Student: Which surface of the target does this binder cover? The target is an importin N-terminal domain-containing protein from Neoptera, and the binder is a nanobody. Both are numbered sequentially along the chain shown.
Target sequence: MEQIIANLLVADSDVIQKATNDLQEAFKHPETIPQLCEITVSSKEAQIRQYSAVLLRKRLGKLRNWQMVPPEQQAM
Starting nanobody: EVQLVESGGGLVQPGGSLRLSCTTSTSLSSFLLMGWYRQAPGKQRELVASINKNGNAKYADSMKGRFTISRDNARNTVFLEMNNLTTEDTAVYYCNAAALGDGLKLKDYWGQGTQVTVSS

Structure prediction before any mutation:
């Protein structure tokens, strides 16, 4: 997971495209959530920690957005 | 909608300089990669330069150190400084931004292009 995130942050569109494909495959697996949590708190590279947090929100936000949250709470 | 607006193109003599600007409707932090491409008449669009979130840049070999890409996060703007221009640099220059969209698909956004003409 950390190498995928590192490749998303390279200044090369071909490398980023490949990393995007690897990320899509990784997100099919539930272990991606604890992996992203660990990277967010423990990676030595600040930008990897920051983007890991973005990916964690994307992974979790899908479930939250269609969950039965009342509309007034969604506006919070 | 993400919008990219280029400016700074025009007519310049050989050996001259221009600075292109690309202003985005969203924060530059929304993009994994931004860049400049160009297309001359009858040719394919080609990469000129790209810059990532960290400010690391990549240049096409044909630019030969004459071009510099930079970013200003506060202004949501990416620049292309072009020096020692030749007639071979005549093209429409396009701003590009790439973001991770829905379904984790890489999405490209393009500006309308700005004409650069190098002529004596």
């Amino acid at each position: 997971m950390e190498q995928i995130i590192a490749n998303l942050l390279v200044a090369d569109s071909d490398v980023i495209q490949k990393a995007t494909n690897d990320l899509q495959e990784a997100f099919k697996h539930p272990e991606t959530i604890p992996q992203l949590c660990e990277i967010t708190v423990s990676s030595k590279e600040a930008q990897i920690r920051q983007y890991s947090a973005v990916l964690l929100r994307k992974r979790l936000g899908k479930l939250r957005n269609w969950q039965m949250v009342p509309p007034e709470q969604q506006a919070m | 909608e993400v919008q990219l607006v280029e400016s700074g193109g025009g007519l310049v003599q050989p050996g001259g300089s221009l600075r292109l600007s690309c202003t985005t409707s969203t924060s530059l932090s929304s993009f994994l990669l931004m860049g400049w491409y160009r297309q001359a008449p009858g040719k394919q669009r080609e990469l000129v330069a790209s810059i990532n979130k960290n400010g690391n840049a990549k240049y096409a070999d044909s630019m030969k150190g004459r071009f510099t890409i930079s970013r200003d996060n506060a202004r949501n703007t990416v620049f292309l400084e072009m020096n020692n221009l030749t007639t071979e640099d005549t093209a429409v220059y396009y701003c590009n931004a790439a973001a991770l969209g829905d379904g984790l698909k890489l999405k490209d956004y393009w500006g309308q292009g700005t004409q650069v003409t190098v002529s004596s």

Tutor: It covers a mostly helical face. The target's L8, L9, I16, L23, F27 and L55 offer nonpolar surface, T20, Q24, Q47 and Y51 add polar groups, and K58, R59 and K62 bring positive charge. A short loop, V10 to D12, lies at one edge. In the starting design, CDR1 lays L32 and L33 over the I16 region. CDR2 reaches the loop through N52 and the target's Q47 through N54, while binder K58 forms a salt bridge with target D12. CDR3 places L100 against T20 and target K58, L104 against L23, Q24 and F27, and L106 against I16 and Q17. All of this is computed, structures and outcomes alike, so real experiments could turn out differently.

Student: Take L100 in CDR3 first. What does L100P do to the starting design?

Tutor: It is predicted to diminish binding severely, so the start remains the running best. L100 packs on the target's T20 and K58. The model cannot place P100 with confidence, so there are no new contacts to read. One inference is that proline's small, rigid ring is a poor substitute for leucine's flexible nonpolar side chain.

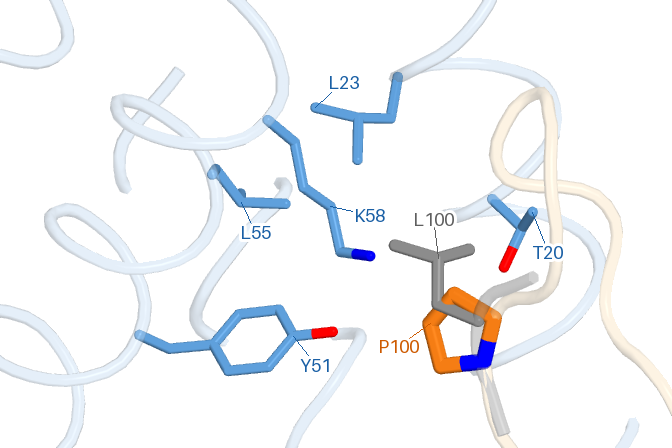
Close-up of the binder's L100P, with the old side chain gray, the new one orange and the target's T20, L23, Y51, L55 and K58 blue. Dashes in these pictures mark polar contacts in a single prediction; the discussion ignores those that don't recur across predictions.

Student: And L100K, which keeps a long side chain but adds a charge?

Tutor: Predicted affinity is far lower again, and the start is kept. K100 has no reliable placement either, so the leucine's contacts with T20 and target K58 have no dependable replacement. Here charge is a likely factor: a lysine would bring a second positive group close to the target's own K58, and like charges repel.

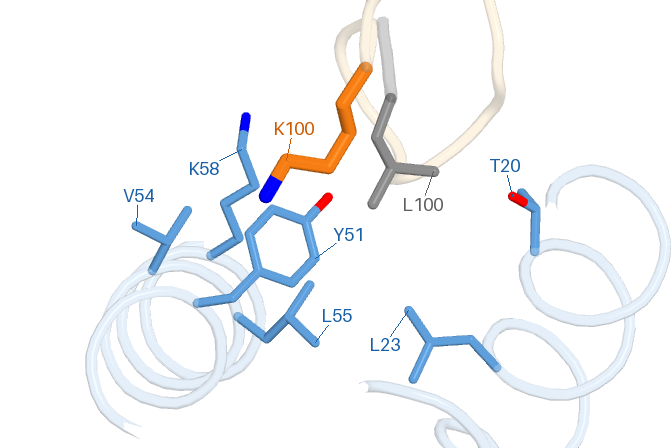
Close-up of the binder's L100K, with the target's T20, L23, Y51, V54, L55 and K58.

Student: Now G103D, a little further along CDR3. Glycine has no side chain, so this mutation adds a negative charge.

Tutor: This mutant is superior by the score, a plain gain, and becomes the running best. Curiously, D103 makes no steady contact itself; G103 only grazed the target's Q24. The changes appear nearby: L100 now also packs on Y51, D102 forms a salt bridge with target K58, and L106 adds packing on T20. A negative charge facing a positively charged part of the target may help at a distance, though that is an inference.

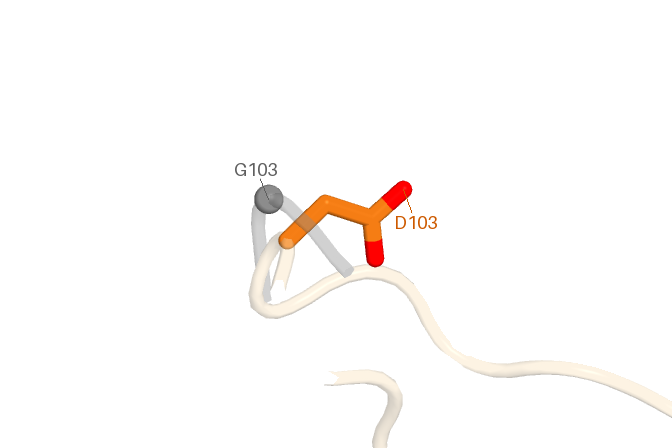
Close-up of the binder's G103D, with no target residue close enough to be drawn.

Student: With D103 in place, what about the triple mutant L33D/L100R/L106G, which touches CDR1 and both ends of the CDR3 contact?

Tutor: It is far inferior by the score, and the running best stands. Three nonpolar contacts are at stake: L33 on the target's A11, S13 and I16; L100 on T20 and Y51, with a backbone H-bond to target K58; and L106 on I16 and T20. None of the replacements is placed confidently. Swapping leucines for two charged residues and a glycine probably strips away nonpolar cover, but the mutant cannot say which change costs most.

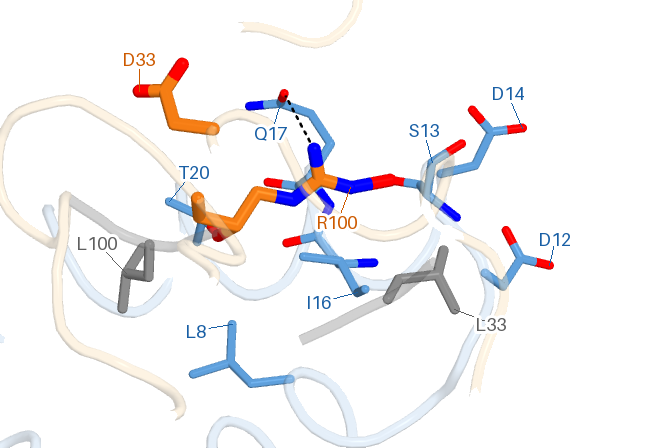
Close-up of the binder's L100R and L33D, with the target's L8, D12, S13, D14, I16, Q17 and T20.

Student: Next is A98I, at the start of CDR3. It simply enlarges a nonpolar side chain.

Tutor: Predicted binding is essentially unchanged, so A98 stays for now. A98 has no steady contact, and I98 only brushes the target's S13. Meanwhile L100 loses its packing on T20 and L104 loses L23. The small gain and the small losses may roughly offset each other.

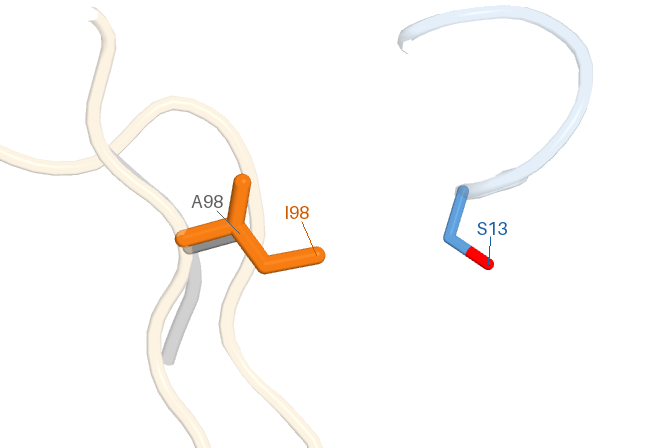
Close-up of the binder's A98I, with the target's S13.

Student: In CDR2, how does N52F fare? It trades a polar side chain for a large aromatic one.

Tutor: Its predicted affinity is lower, and N52 is retained. The N52 side chain H-bonds to the backbone of the target's L9 and packs on V10 and A11. F52 gives up that bond and packs on A11, D12 and I16 instead. L33, in turn, loses its packing on A11, S13 and I16. L32 and K53 pick up contacts with L8, L9 and Q47, but these don't rescue the score. The phenylalanine's bulk may be crowding L33 off its surface.

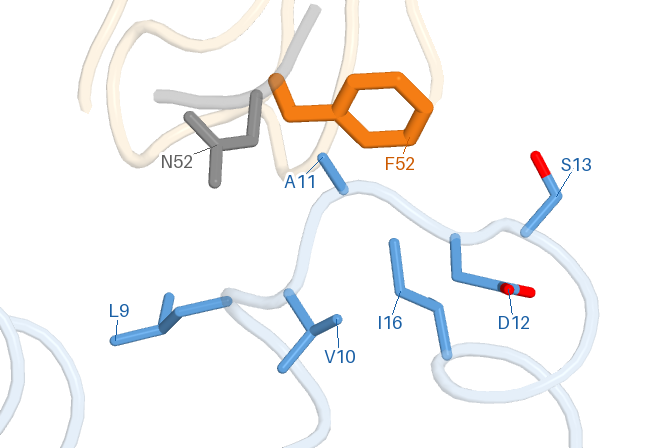
Close-up of the binder's N52F, with the target's L9, V10, A11, D12, S13 and I16.

Student: Then L32M/K105T, one mutation in CDR1 and one in CDR3?

Tutor: This pair is predicted to diminish binding, and neither mutation is kept. L32 packs on the target's I16 and Y51; M32 keeps Y51 but exchanges I16 for L8. At 105, both lysine and threonine make only marginal contact, around Q24. L100 also loses Y51. The weakened cover over I16 may matter, but the two mutations are not separated.

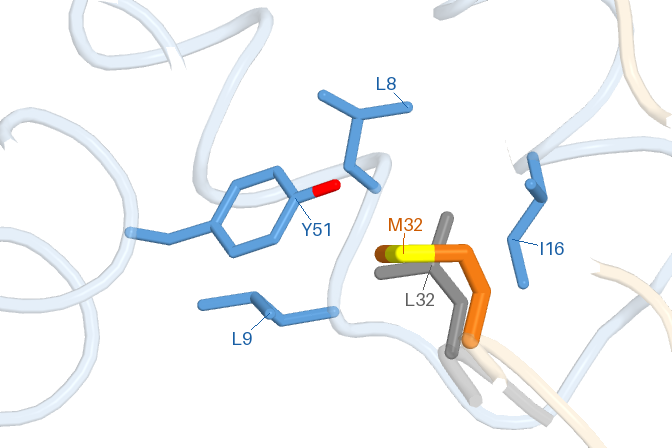
Close-up of the binder's L32M, with the target's L8, L9, I16 and Y51.

Student: What about S50D/L100P/D102E, which combines a CDR2 mutation with two in CDR3?

Tutor: By the score it is far inferior, and the running best is untouched. S50 uses its side chain to H-bond to the backbone of the target's A11, and D102 holds the salt bridge with target K58. None of the three new residues has a trustworthy placement. L100P alone was already very costly in the starting design, so it may account for much of the drop; the shares of S50D and D102E remain unknown.

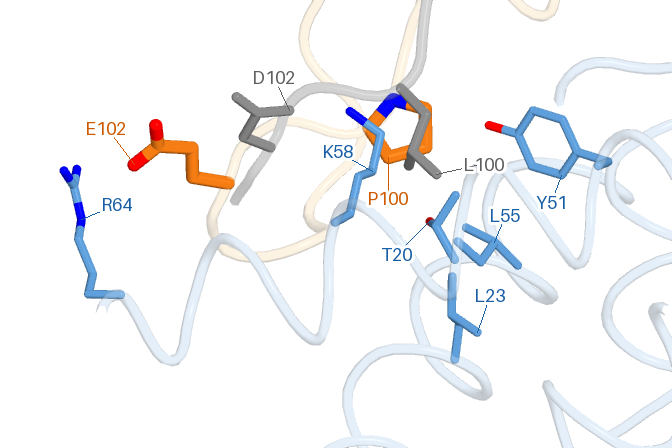
Close-up of the binder's L100P and D102E, with the target's T20, L23, Y51, L55, K58 and R64.

Student: L100T/L104D/L106V changes all three CDR3 leucines at once. Does that work?

Tutor: Predicted affinity falls sharply, and all three leucines stay. L104 packs on the target's L23, Q24 and F27 and makes a backbone H-bond to Q24, between the contacts of L100 and L106. The model places none of the replacements confidently. A charged aspartate is a poor match for nonpolar L23 and F27, which is a reasonable inference, but the loss belongs to the trio.

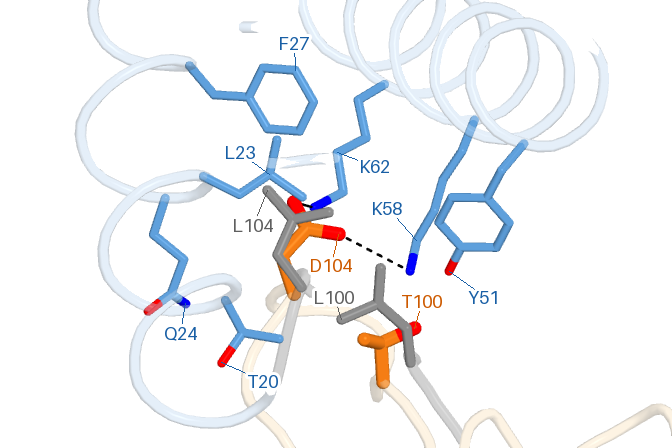
Close-up of the binder's L104D and L100T, with the target's T20, L23, Q24, F27, Y51, K58 and K62.

Student: Perhaps position 100 has room for something larger. What does N56F/L100W do?

Tutor: It is predicted to diminish binding drastically, so both mutations are dropped. This time the new side chain is placed: W100 packs on the target's L8, L23, L55 and K58 and H-bonds to T20, more contacts than L100 had. F56 only grazes A11 and Q47. But D102 loses its salt bridge with target K58, and L106 loses T20. The large ring system may disturb its neighbours, and a longer list of contacts clearly does not guarantee a better score.

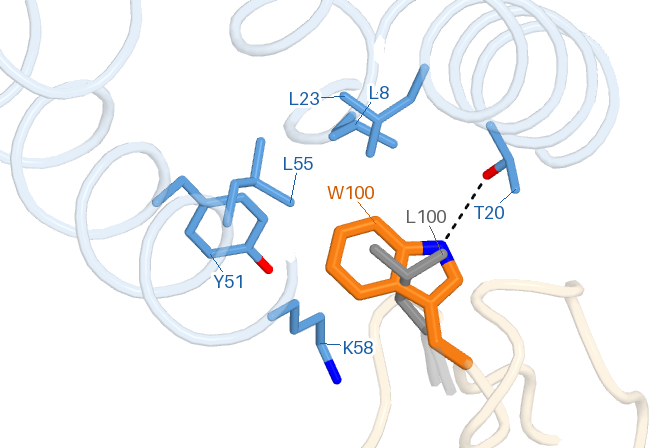
Close-up of the binder's L100W, with the target's L8, T20, L23, Y51, L55 and K58.

Student: And L33S/N52R/L106I, spread across all three loops?

Tutor: This mutant is inferior by the score, and the running best holds. S33 has no steady contact where L33 covered A11, S13 and I16. R52 still packs on V10 and A11, but its side chain bonds to the backbone of A11 rather than L9. I106 keeps the leucine's contacts with I16 and T20. N54 also loses Q47. Small, polar serine probably covers the nonpolar surface poorly, though the three effects are not isolated.

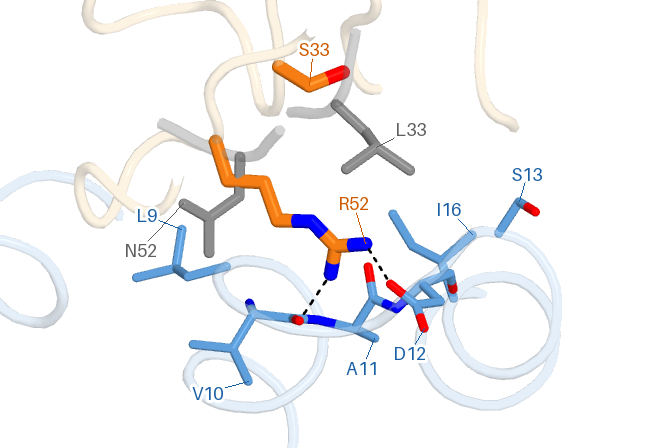
Close-up of the binder's N52R and L33S, with the target's L9, V10, A11, D12, S13 and I16.

Student: What happens with N52Q/L100S/L104H, three more polar replacements?

Tutor: Predicted affinity is much lower, and nothing carries forward. None of the new side chains settles into a confident position, so the bond from N52 to the L9 backbone and the packing of L100 and L104 have no clear successors. Losing two leucines from a partly nonpolar surface is a plausible cause, but N52Q cannot be judged separately.

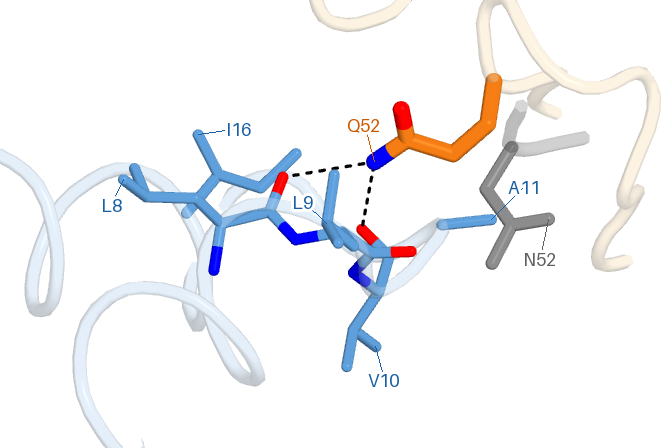
Close-up of the binder's N52Q, with the target's L8, L9, V10, A11 and I16.

Student: N54V is a single mutation in CDR2, polar to nonpolar. How does it do?

Tutor: It scores about level with the running best, which keeps N54. The asparagine both H-bonds to and packs on the target's Q47; V54 gives up the bond but keeps the packing. That suggests the bond contributes little to the prediction.

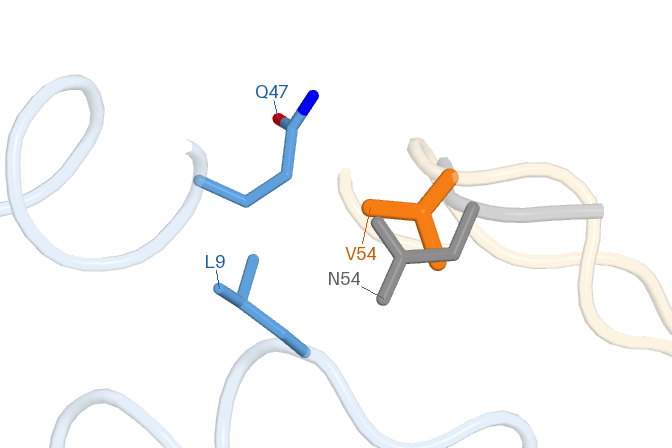
Close-up of the binder's N54V, with the target's L9 and Q47.

Student: G101S/L104F puts an aromatic ring at 104. What is the result?

Tutor: There is no real shift in predicted binding, so G101 and L104 remain. F104 keeps the backbone H-bond to the target's Q24 and packs on L23, F27, L55, K58 and R59, a broader reach than L104 had. S101 grazes target K58 just as G101 did, and L106 loses T20. The wider contact of the larger ring may be offset elsewhere, but the contacts don't settle it.

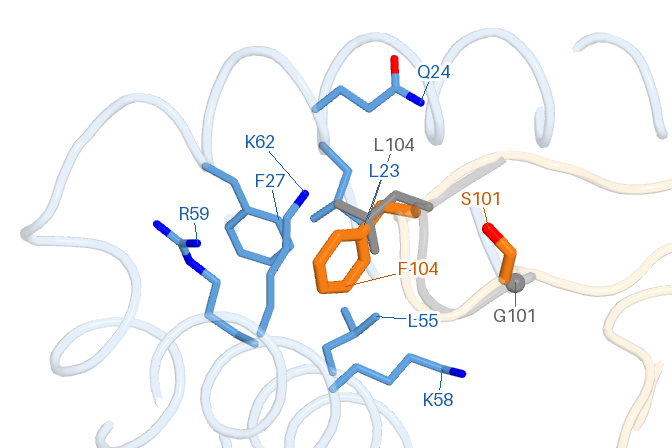
Close-up of the binder's L104F and G101S, with the target's L23, Q24, F27, L55, K58, R59 and K62.

Student: Now L104F comes with a different partner, in N52S/L104F.

Tutor: This one is predicted to boost binding plainly, and both mutations enter the running best. S52 still packs on the target's V10 and A11 but loses the bond to the L9 backbone. F104 packs on L23, F27, K58 and R59 and retains its backbone H-bond to Q24. An aromatic ring can pack well against both nonpolar and positively charged side chains, which may help here. Since L104F with G101S was neutral, the gain belongs to the pair, not to F104 alone.

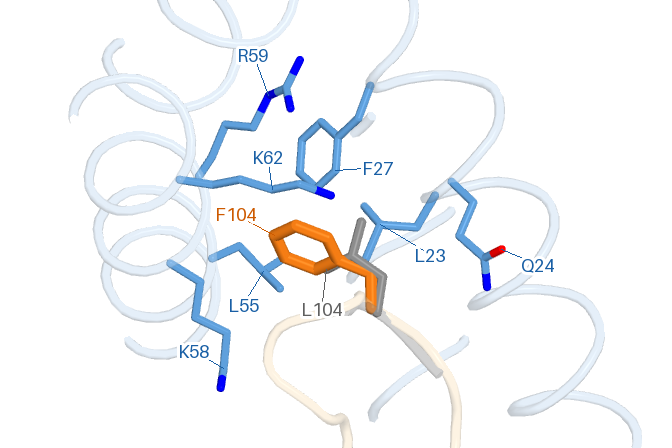
Close-up of the binder's L104F, with the target's L23, Q24, F27, L55, K58, R59 and K62.

Student: Does G101N change anything on that new background?

Tutor: Hardly; the score is about the same, and G101 is kept. N101, like G101, only skims the target's K58. D103 does gain a salt bridge with K62, yet the prediction barely responds. The contacts don't explain why.

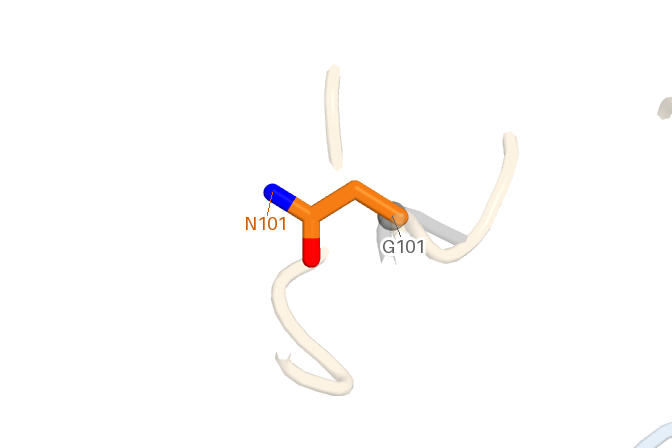
Close-up of the binder's G101N, with no target residue close enough to be drawn.

Student: N54V/A98I/K105E brings back two earlier mutations and reverses the charge at 105. What then?

Tutor: The triple mutant is superior by the score, again a plain gain, and becomes the running best. V54 packs on the target's L9 as well as Q47, I98 brushes S13, and S52 now bonds to the L9 backbone. On the other side, L100 loses T20 and F104 loses L23. E105 touches Q24 no more firmly than K105 did, but replacing a positive charge with a negative one may suit this lysine-rich side of the target. N54V and A98I were each neutral alone on an earlier background, which hints at K105E or a joint effect without proving either.

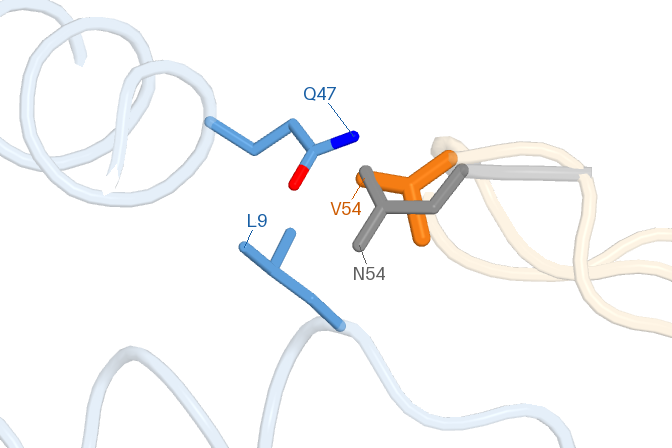
Close-up of the binder's N54V, with the target's L9 and Q47.

Student: How about L33F/G101R/D102E?

Tutor: Predicted binding stays level, so the mutations are not adopted. F33 keeps the leucine's contacts with A11, S13 and I16 and adds D12. E102 preserves the salt bridge with target K58, as expected from its matching charge, and R101 touches that lysine only lightly. The extra contacts bring no visible benefit.

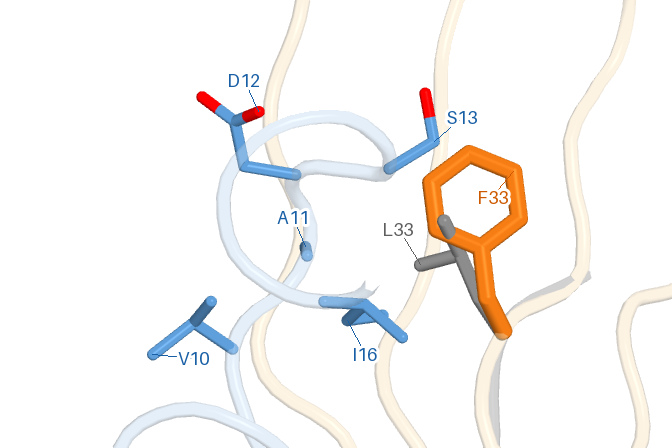
Close-up of the binder's L33F, with the target's V10, A11, D12, S13 and I16.

Student: And L33Y/G101Y/L106T?

Tutor: It is predicted to diminish binding, and the running best is unchanged. Y33 packs on A11, D12, S13 and I16, much as F33 did, and Y101 makes only light contact with target K58. At 106, threonine H-bonds to Q17 and still packs on T20, but loses the leucine's packing on I16. That smaller, more polar side chain may be the weak point, though the three mutations were tested only together.

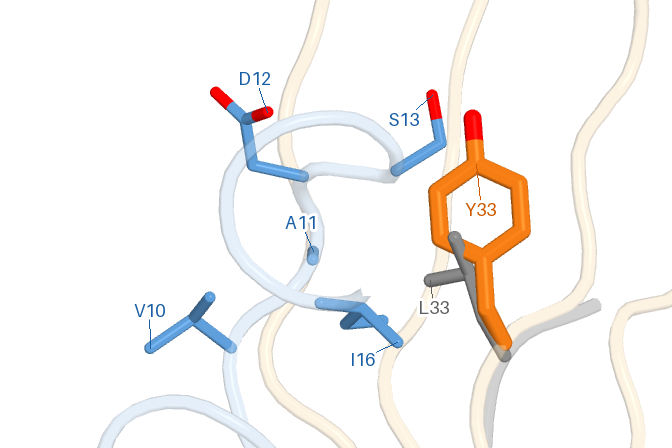
Close-up of the binder's L33Y, with the target's V10, A11, D12, S13 and I16.

Student: Which design finishes as the overall best?

Tutor: The one carrying N52S/N54V/A98I/G103D/L104F/K105E. Its predicted affinity is far higher than the start's, and its interface is modelled with confidence.
Final nanobody: EVQLVESGGGLVQPGGSLRLSCTTSTSLSSFLLMGWYRQAPGKQRELVASISKVGNAKYADSMKGRFTISRDNARNTVFLEMNNLTTEDTAVYYCNAIALGDDFELKDYWGQGTQVTVSS

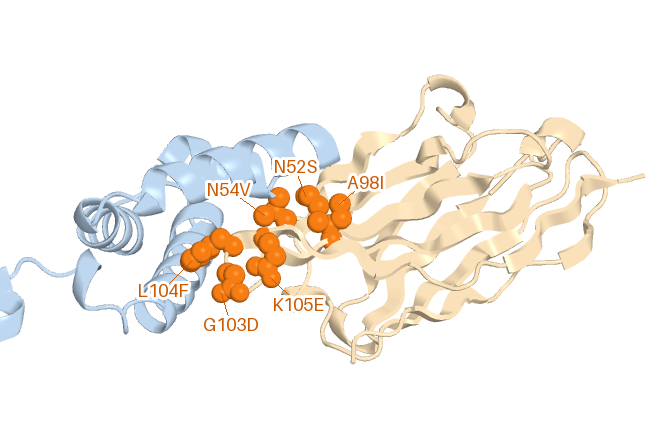
The whole final complex, with the target pale blue, the binder pale orange and the side chains that differ from the start shown as orange spheres.

Student: So what does this target want from a binder?

Tutor: The predictions favor nonpolar side chains over the I16 region. L32 and L33 in CDR1 and L106 in CDR3 do this work. Phenylalanine at 33 is tolerated in a neutral combination, while the mutants with serine or aspartate there score worse, always alongside other changes. At 106, isoleucine keeps the contacts, but its own effect is unknown.

Position 100 is the most sensitive. Leucine is favored, and every mutant that replaces it drops far, with proline and lysine doing so on their own. Even tryptophan's extra contacts come with a steep loss, so avoid both charge and bulk there.

At 104, a large nonpolar side chain suits the target's L23, F27, K58 and R59. Phenylalanine appears in one neutral and one improved mutant, so its own share is uncertain.

Near the target's K58, R59 and K62, negative charge looks useful. G103D helps alone, D102 bridges to target K58, and K105E belongs to a winning trio.

In CDR2, a small side chain at 52 fits beside the V10 and A11 loop, whereas phenylalanine is predicted to hurt. S50 holds the A11 backbone, binder K58 pairs with target D12, and valine is acceptable at 54. Finally, judge a mutation by what its neighbours lose as well as by what it touches.